Our target was hypoxanthine phosphoribosyltransferase from Gemmataceae, possibly just one domain of it.

Target sequence: MEILIPAEAIAARLDELAEEITRCYRDTPVTVVGILNGSLMFVADLIRRIRLPLRVGFLTASSYRGSATRPGKLEIRDESLPDLTARHVLLLDDILDTGKTLTRVVAHLLDRGAESVKVGVLLRKLGRQEVPFEPDFVAFTIPNRFVVGYGLDHDDEYRHLPYIAALDEATEKGGYVAPAS

Starting minibinder: RDLRISEALRRQAFEIHREARRAAEEEGEEALLVGWEKLDDDRLRIRLLVFDDDDNVVEEIIIELRRER

The two are predicted to dock like this:
Amino acid sequence: MEILIPAEAIAARLDELAEEITRCYRDTPVTVVGILNGSLMFVADLIRRIRLPLRVGFLTASSYRGSATRPGKLEIRDESLPDLTARHVLLLDDILDTGKTLTRVVAHLLDRGAESVKVGVLLRKLGRQEVPFEPDFVAFTIPNRFVVGYGLDHDDEYRHLPYIAALDEATEKGGYVAPAS
Amino acid sequence: RDLRISEALRRQAFEIHREARRAAEEEGEEALLVGWEKLDDDRLRIRLLVFDDDDNVVEEIIIELRRER
Repeated sequence: MEILIPAEAIAARLDELAEEITRCYRDTPVTVVGILNGSLMFVADLIRRIRLPLRVGFLTASSYRGSATRPGKLEIRDESLPDLTARHVLLLDDILDTGKTLTRVVAHLLDRGAESVKVGVLLRKLGRQEVPFEPDFVAFTIPNRFVVGYGLDHDDEYRHLPYIAALDEATEKGGYVAPAS
Repeated sequence: RDLRISEALRRQAFEIHREARRAAEEEGEEALLVGWEKLDDDRLRIRLLVFDDDDNVVEEIIIELRRER
């Protein structure tokens, strides 16, 4: 297990990202929606840094149940969300991989009456994207590595680690990049 | 400054999405409304993606809606 992004780097980047988000929305109230379980730590730490009136809620999205004959079908469970009608939504996820799940969740939130949906991700993986989708906020860009920690899991383990680590074998040490502002 | 989308434009956007969904289903495809942006009080840009049955994006549709008279 190789530590890619230490806890102090995450904290420093979230300070910067929260300022970007605050500036983007100005004085407009925001409803933060996290995709569980992976976004838990990201949402919890980020919303306490954002200087805006805000609400927070969570949803889950799963694609494997009963969808063998129709790839990409999502089951979204969102019964605990606050009312999204006419709200400016910031959707937070742990990692942008192909972009297919995020795209479908955005469509779902718009159908629920959101006035706007912007997307923030803790991690963007290079070379994996399959849809024309650009997140509005990215904390870190990483190489195509298998990562755990800070909410990210392998078999529901490692989520609690205060840092992000690679489980796969790699030749590089500390291979992350914070994107240009 | 009013950031809210008019009810007429919102209704037009959902109607366009419904029509696009019906047309896509005839080809075994799925059309999703994946974004909208208020350009001004009279204009709304909407974005749809069309997915085939292998979950690949086969079309991106960007439409500018204008308030009816």

Every structure and binding effect here was computed rather than measured, so any of them could be mistaken.

## Round 1: L33E

We began with L33E, in the binder's first strand, and predicted binding was far weaker than for the starting design. Leu33 had only grazed the target's Ala107 and Leu110, so you might have thought it dispensable. Yet with glutamate there, the binder could not be placed on the target with any confidence.

Such light contacts hardly explained so large a loss. Perhaps a charge was costly beside those nonpolar target residues, or perhaps the leucine helped hold the binder's own fold together. The starting design remained the running best.

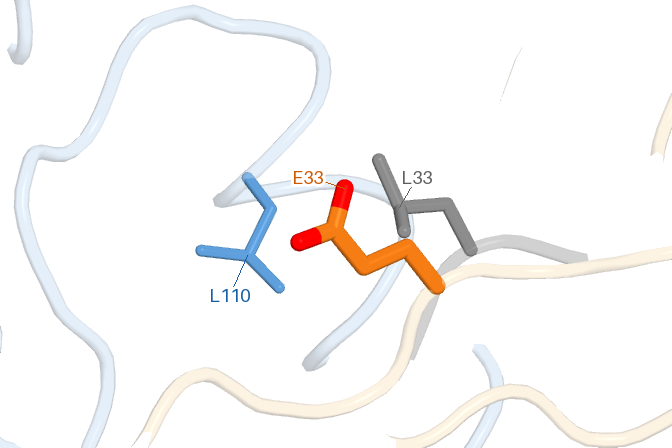
The L33E change beside the target's Leu110, with the old side chain in gray, the new one in orange and target residues in blue. In every panel, a dashed line is a polar contact in that particular model; only those that persist from model to model count as bonds in the text.

## Round 2: D55L

Next came D55L, in a binder loop, and the modelled interaction got much weaker. Asp55 had formed salt bridges with the target's Lys100 and Arg104, along with a backbone hydrogen bond to Lys100. With leucine, no reliable bound arrangement emerged.

Leucine branches much as aspartate does, but its side chain cannot make hydrogen bonds. The likely trouble was that it offered a greasy surface to charged groups that needed a polar partner. We kept the starting design.

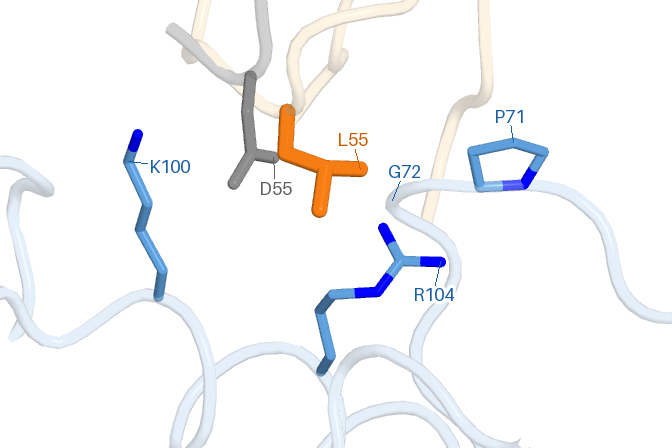
The D55L change, shown with the target's Pro71, Gly72, Lys100 and Arg104.

## Round 3: V57R

Two residues along the same loop, V57R gave a design that was predicted to bind worse. Val57 had rested against Val131 and Pro132, a nonpolar patch on a target loop, whereas arginine found no lasting contact. The binder's Arg47 also lost its hydrogen bond to the backbone of Pro132.

There were some gains, as the binder's Leu49 settled against Thr103 and its Val58 against Val131, but evidently not enough. A long, charged side chain seemed a poor match for this patch, and the change was dropped.

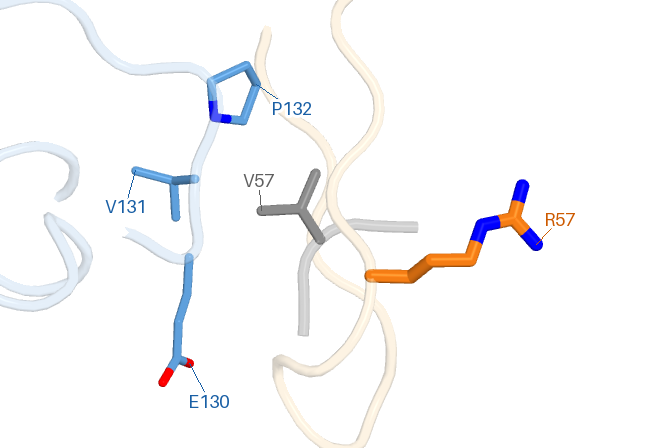
The V57R change, shown with the target's Glu130, Val131 and Pro132.

## Round 4: W36Y

Back in the first strand, W36Y left predicted binding about the same. Trp36 had lain against the target's Leu110 and donated a hydrogen bond to the backbone of Glu115. Tyrosine lay against both residues but made no such bond.

So one aromatic ring could apparently stand in for the other, and that hydrogen bond did not look essential. With nothing gained, the starting design stayed the running best.

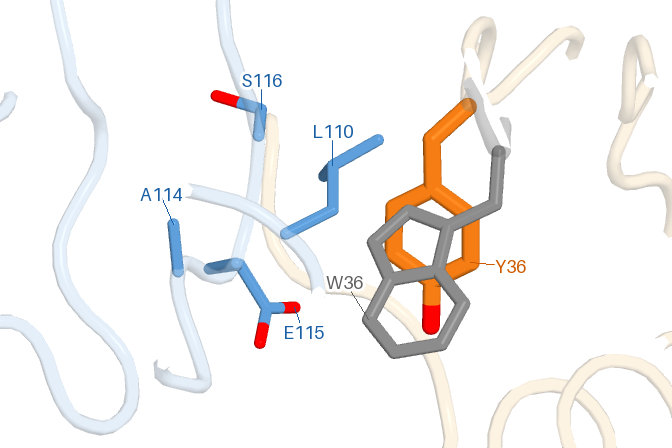
The W36Y change, shown with the target's Leu110, Ala114, Glu115 and Ser116.

## Round 5: D55N

We returned to position 55 with D55N, and it came out ahead in the prediction. Asparagine kept the backbone hydrogen bond with the target's Lys100 and, in place of aspartate's salt bridges, made a hydrogen bond to Arg104. It also nestled against Pro71 and Gly72 in a target loop. Next door, the binder's Asn56 picked up a hydrogen bond to Lys100.

Now compare that with the leucine. Together, the variants suggested that this position needed polarity but not a negative charge. A neutral amide could still engage the arginine, and it probably paid less than a carboxylate for shedding water as it tucked in. The Asn55 design became the running best.

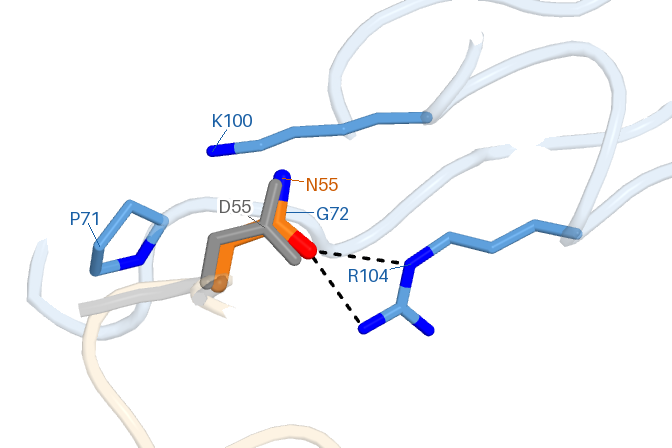
The D55N change, shown with the target's Pro71, Gly72, Lys100 and Arg104.

## Round 6: L3A and R4S

Two changes arrived together in the binder's opening loop, L3A and R4S, and the modelled interaction was essentially unchanged. Leu3 had leaned on the target's Tyr25 and Thr28, and Arg4 on Glu115. Their smaller replacements merely brushed Glu115.

Losing that packing at no clear cost suggested that these side chains contributed little, as often happens at a flexible chain end, though neither was tested alone. The pair was not carried forward.

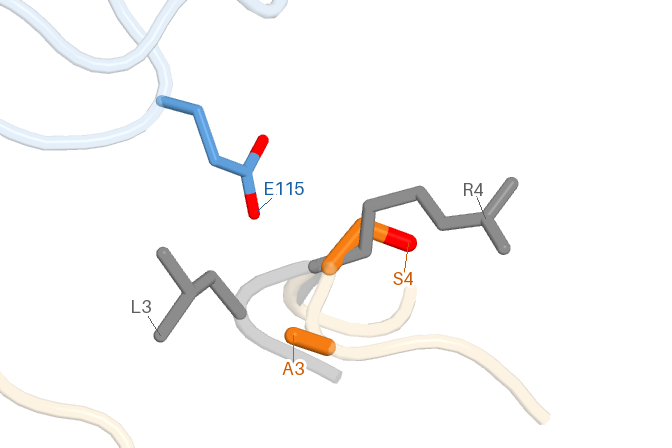
The L3A and R4S changes near the target's Glu115, with the old binder laid onto the new pose.

## Round 7: I5Y

With I5Y, in that same loop, predicted binding was weaker. Ile5 had made a backbone hydrogen bond with the target's Glu115. Tyrosine held no consistent contact, and the binder's Leu3 came away from Thr28 as well.

How could swapping a side chain break a backbone bond? Plausibly, the larger ring shifted the whole segment out of position. The running best kept its isoleucine.

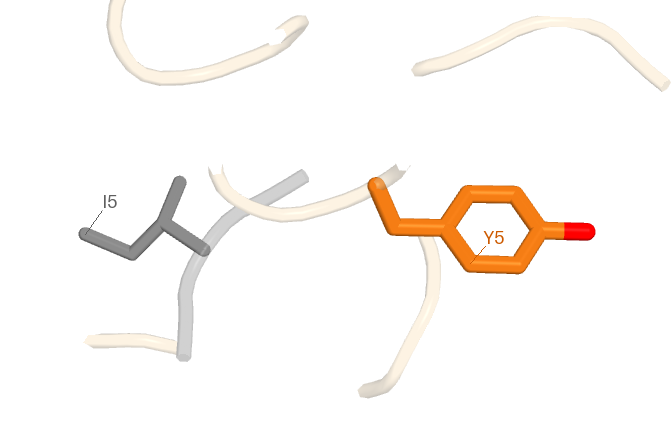
The I5Y change, with the old binder laid onto the new pose and no target residue close enough to be drawn.

## Round 8: W36N and L49V

This round paired W36N in the first strand with L49V in the second, and the modelled interaction got stronger. Asn36 gave up tryptophan's packing against the target's Leu110 and Glu115 but preserved the hydrogen bond to the Glu115 backbone. Leu49 had been touching Pro132, while the shorter valine had no regular partner in this model.

Both side chains shrank and packing was lost, so the contacts did not readily explain the gain. Less bulk may have let the binder's sheet sit more comfortably, but we could not credit either change alone. Both went into the new running best.

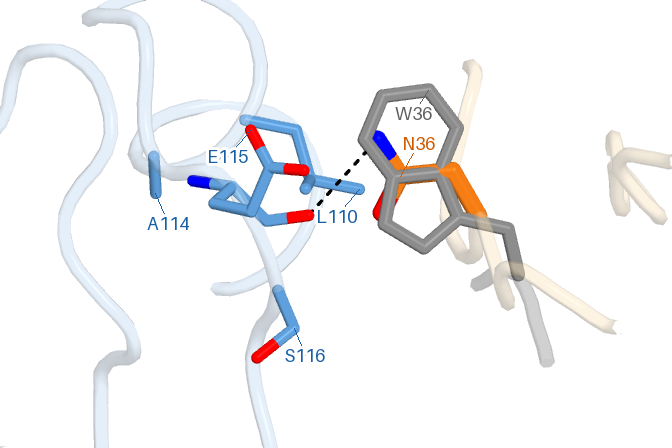
The W36N change, shown with the target's Leu110, Ala114, Glu115 and Ser116.

## Round 9: V57F

Position 57 came up again with V57F, and this design was predicted to bind better. Phenylalanine sat against the target's Val131 and Pro132, just as valine had. Nearby, the binder's Phe51 gained contact with Val131, while Asn56 lost its hydrogen bond to Lys100.

Recall that arginine had come out behind here, so size alone was unlikely to be the answer. An aromatic ring offers a broad nonpolar face that sits well on proline, and it probably covered the patch more fully than valine did. Phe57 joined the running best.

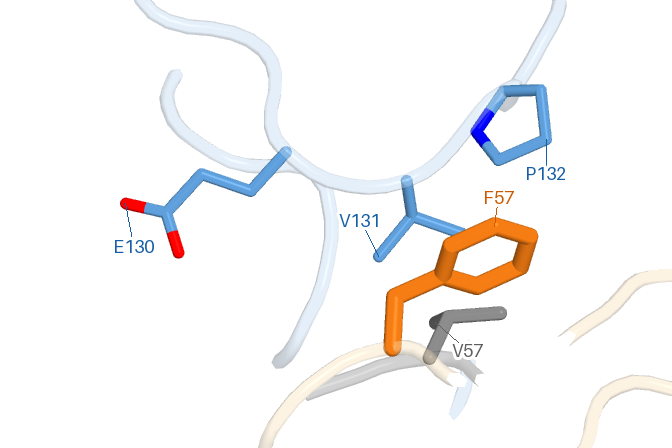
The V57F change, shown with the target's Glu130, Val131 and Pro132.

## Round 10: D42E

The change D42E, in another binder loop, made no real difference to predicted binding. Neither aspartate nor glutamate engaged the target in any sustained way. Elsewhere, the binder's Asn55 slipped off Pro71, with no evident penalty.

That was much as you would expect from lengthening a side chain away from the interface while keeping its charge. The running best stayed as it was.

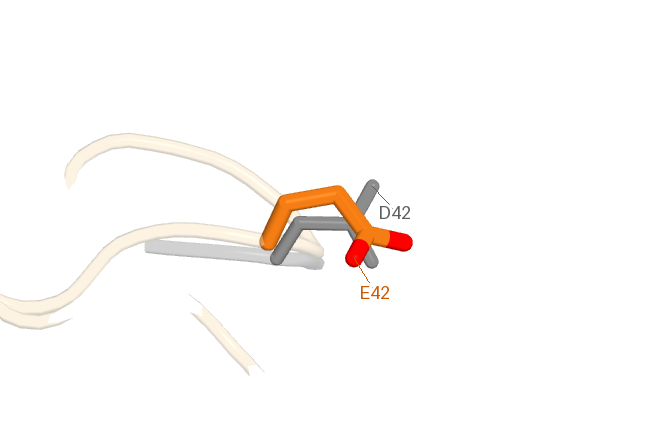
The D42E change, with no target residue close enough to be drawn.

## Round 11: E30Y and F51Q

Then we had E30Y in the first strand together with F51Q in the second, and the pair came out far behind in the prediction. Glu30 had formed a salt bridge with the target's Arg104, which tyrosine reduced to a hydrogen bond. Phe51 had packed against Lys100, Thr103 and Arg104 on a target helix, and against Val131 in the neighboring loop. Glutamine only skimmed Thr103 and Arg104.

The effects spread through the binder. Leu32 lost contact with Arg104 and Asn55 with Pro71, while Leu3 traded His88 for Tyr25 and Leu33 gained contact with Leu110. Removing both a well-surrounded ring and a charge pair probably undermined the center of the interface, though we could not divide the blame. Neither change was kept.

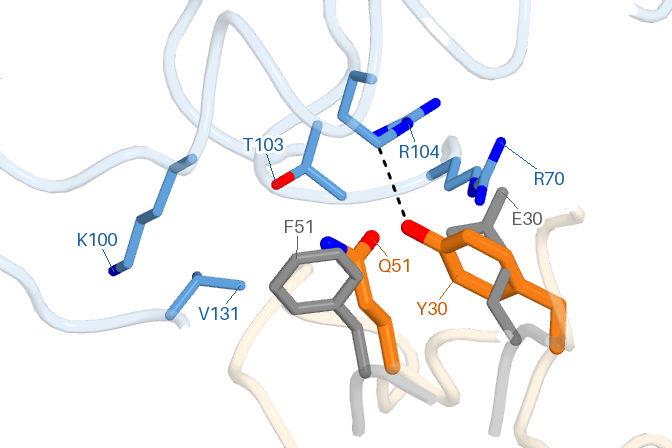
The F51Q and E30Y changes, shown with the target's Arg70, Lys100, Thr103, Arg104 and Val131.

## Round 12: V34W

Predicted binding was much weaker after V34W, in the first strand. Val34 had rested on the target's Thr103. Tryptophan kept that contact and reached Phe133 too, so the contacts alone did not account for the result.

My reading was that the space against the target helix suited a compact side chain, and a rigid double ring crowded it. Valine also favors a strand conformation, which may have mattered. We stayed with Val34.

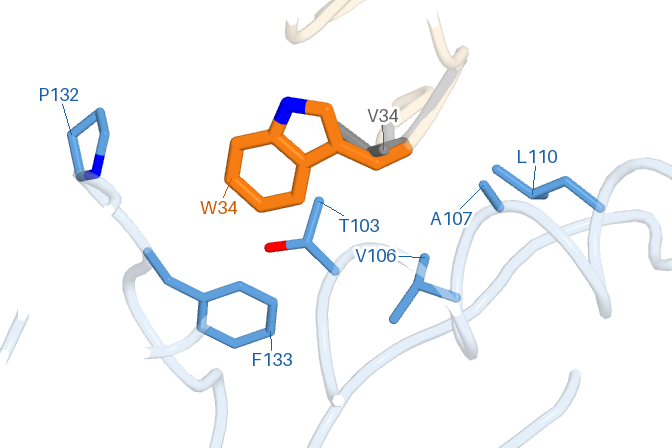
The V34W change, shown with the target's Thr103, Val106, Ala107, Leu110, Pro132 and Phe133.

## Round 13: E7R and E29L

Here E7R, in the binder's helix, was combined with E29L, in a loop, and the design came out roughly level in the prediction. Neither position had a persistent contact with the target before or after.

Removing two negative charges and adding a positive one was a sizable chemical shift, but it apparently happened too far from the target to matter. The pair was set aside.

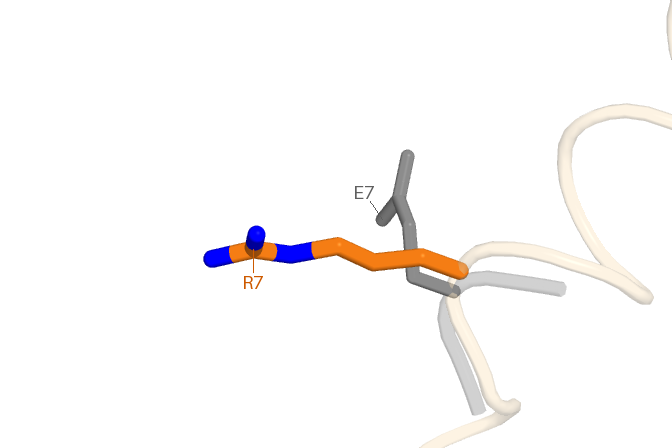
The E7R change, with no target residue close enough to be drawn.

## Round 14: E7R

On its own, E7R also left the modelled interaction about where it was. Arginine, like glutamate, stayed out of regular contact with the target.

This made it unlikely that the previous pair had hidden two opposing effects, so E29L was probably close to neutral too. The running best retained Glu7.

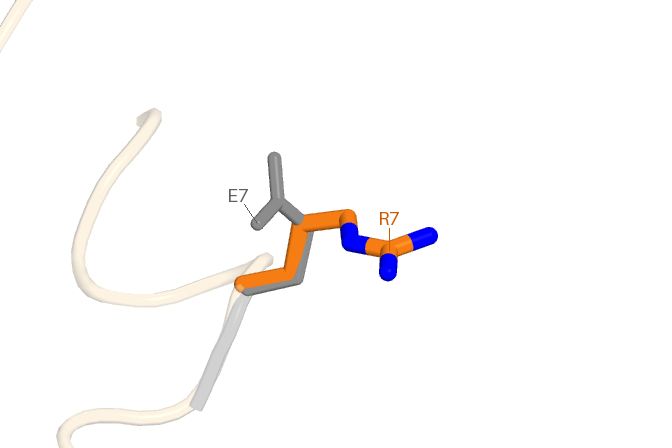
The E7R change made alone, with no target residue close enough to be drawn.

## Round 15: N56D

With N56D, in the loop between the binder's Asn55 and Phe57, predicted binding held about steady. In the running best, Asn56 had only faint contact with the target's Lys100. Aspartate turned that into a salt bridge, but it also brought a negative charge close to the target's Glu130.

The attraction and repulsion may have roughly cancelled, a reminder to look at all the neighbors of a new charge. This change was not adopted.

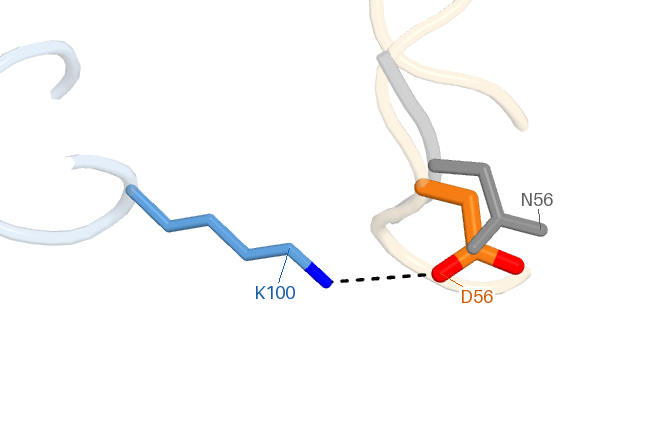
The N56D change, shown with the target's Lys100.

## Where we ended up

The best design overall was the one from round 9, carrying W36N, L49V, D55N and V57F. It was predicted to bind far better than the starting design, and its interface was modelled with confidence.

Final minibinder: RDLRISEALRRQAFEIHREARRAAEEEGEEALLVGNEKLDDDRLRIRLVVFDDDNNFVEEIIIELRRER

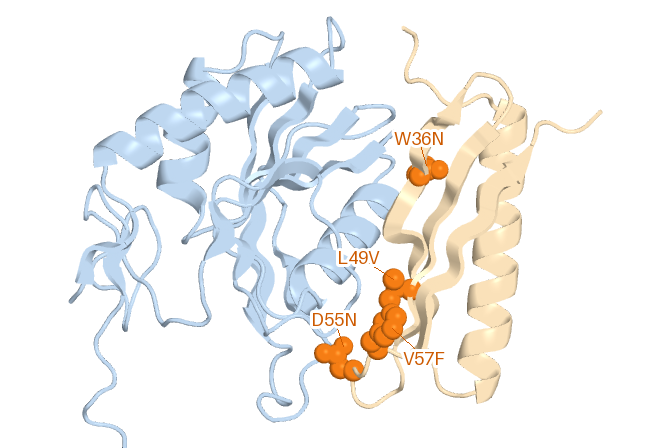
The whole final complex, with the target in pale blue, the binder in pale orange and the side chains that differ from the start as orange spheres.

So what did the predictions favor against this target? At the center, they favored nonpolar side chains lying along the target helix. The binder's Leu32 met Arg104 and Ala107, and compact valines at 34 and 49 met Thr103 in the final model. Phe51 spanned that helix and Val131, while a second aromatic ring at 57 covered Val131 and Pro132.

Around that core, the best design had polar partners. The target's Arg104 paired with an acid at binder position 30, and both Arg104 and Lys100 engaged position 55, where a neutral amide was preferred. The target's Glu115 held the binder's Ile5 through a backbone hydrogen bond and Arg10 through a salt bridge, and Arg47 bonded to the backbone of Pro132. Position 36 did not need a ring, at least alongside Val49, and the changes tried at 3, 4, 7, 29, 42 and 56 mattered little.

The things to avoid were glutamate at 33, arginine at 57, leucine at 55, bulky rings at 5 or 34, and giving up Glu30 and Phe51 together. Above all, the predictions favored side chains sized to the space available, with nonpolar faces on the Thr103 and Pro132 patches and hydrogen-bonding partners for the charged residues around them.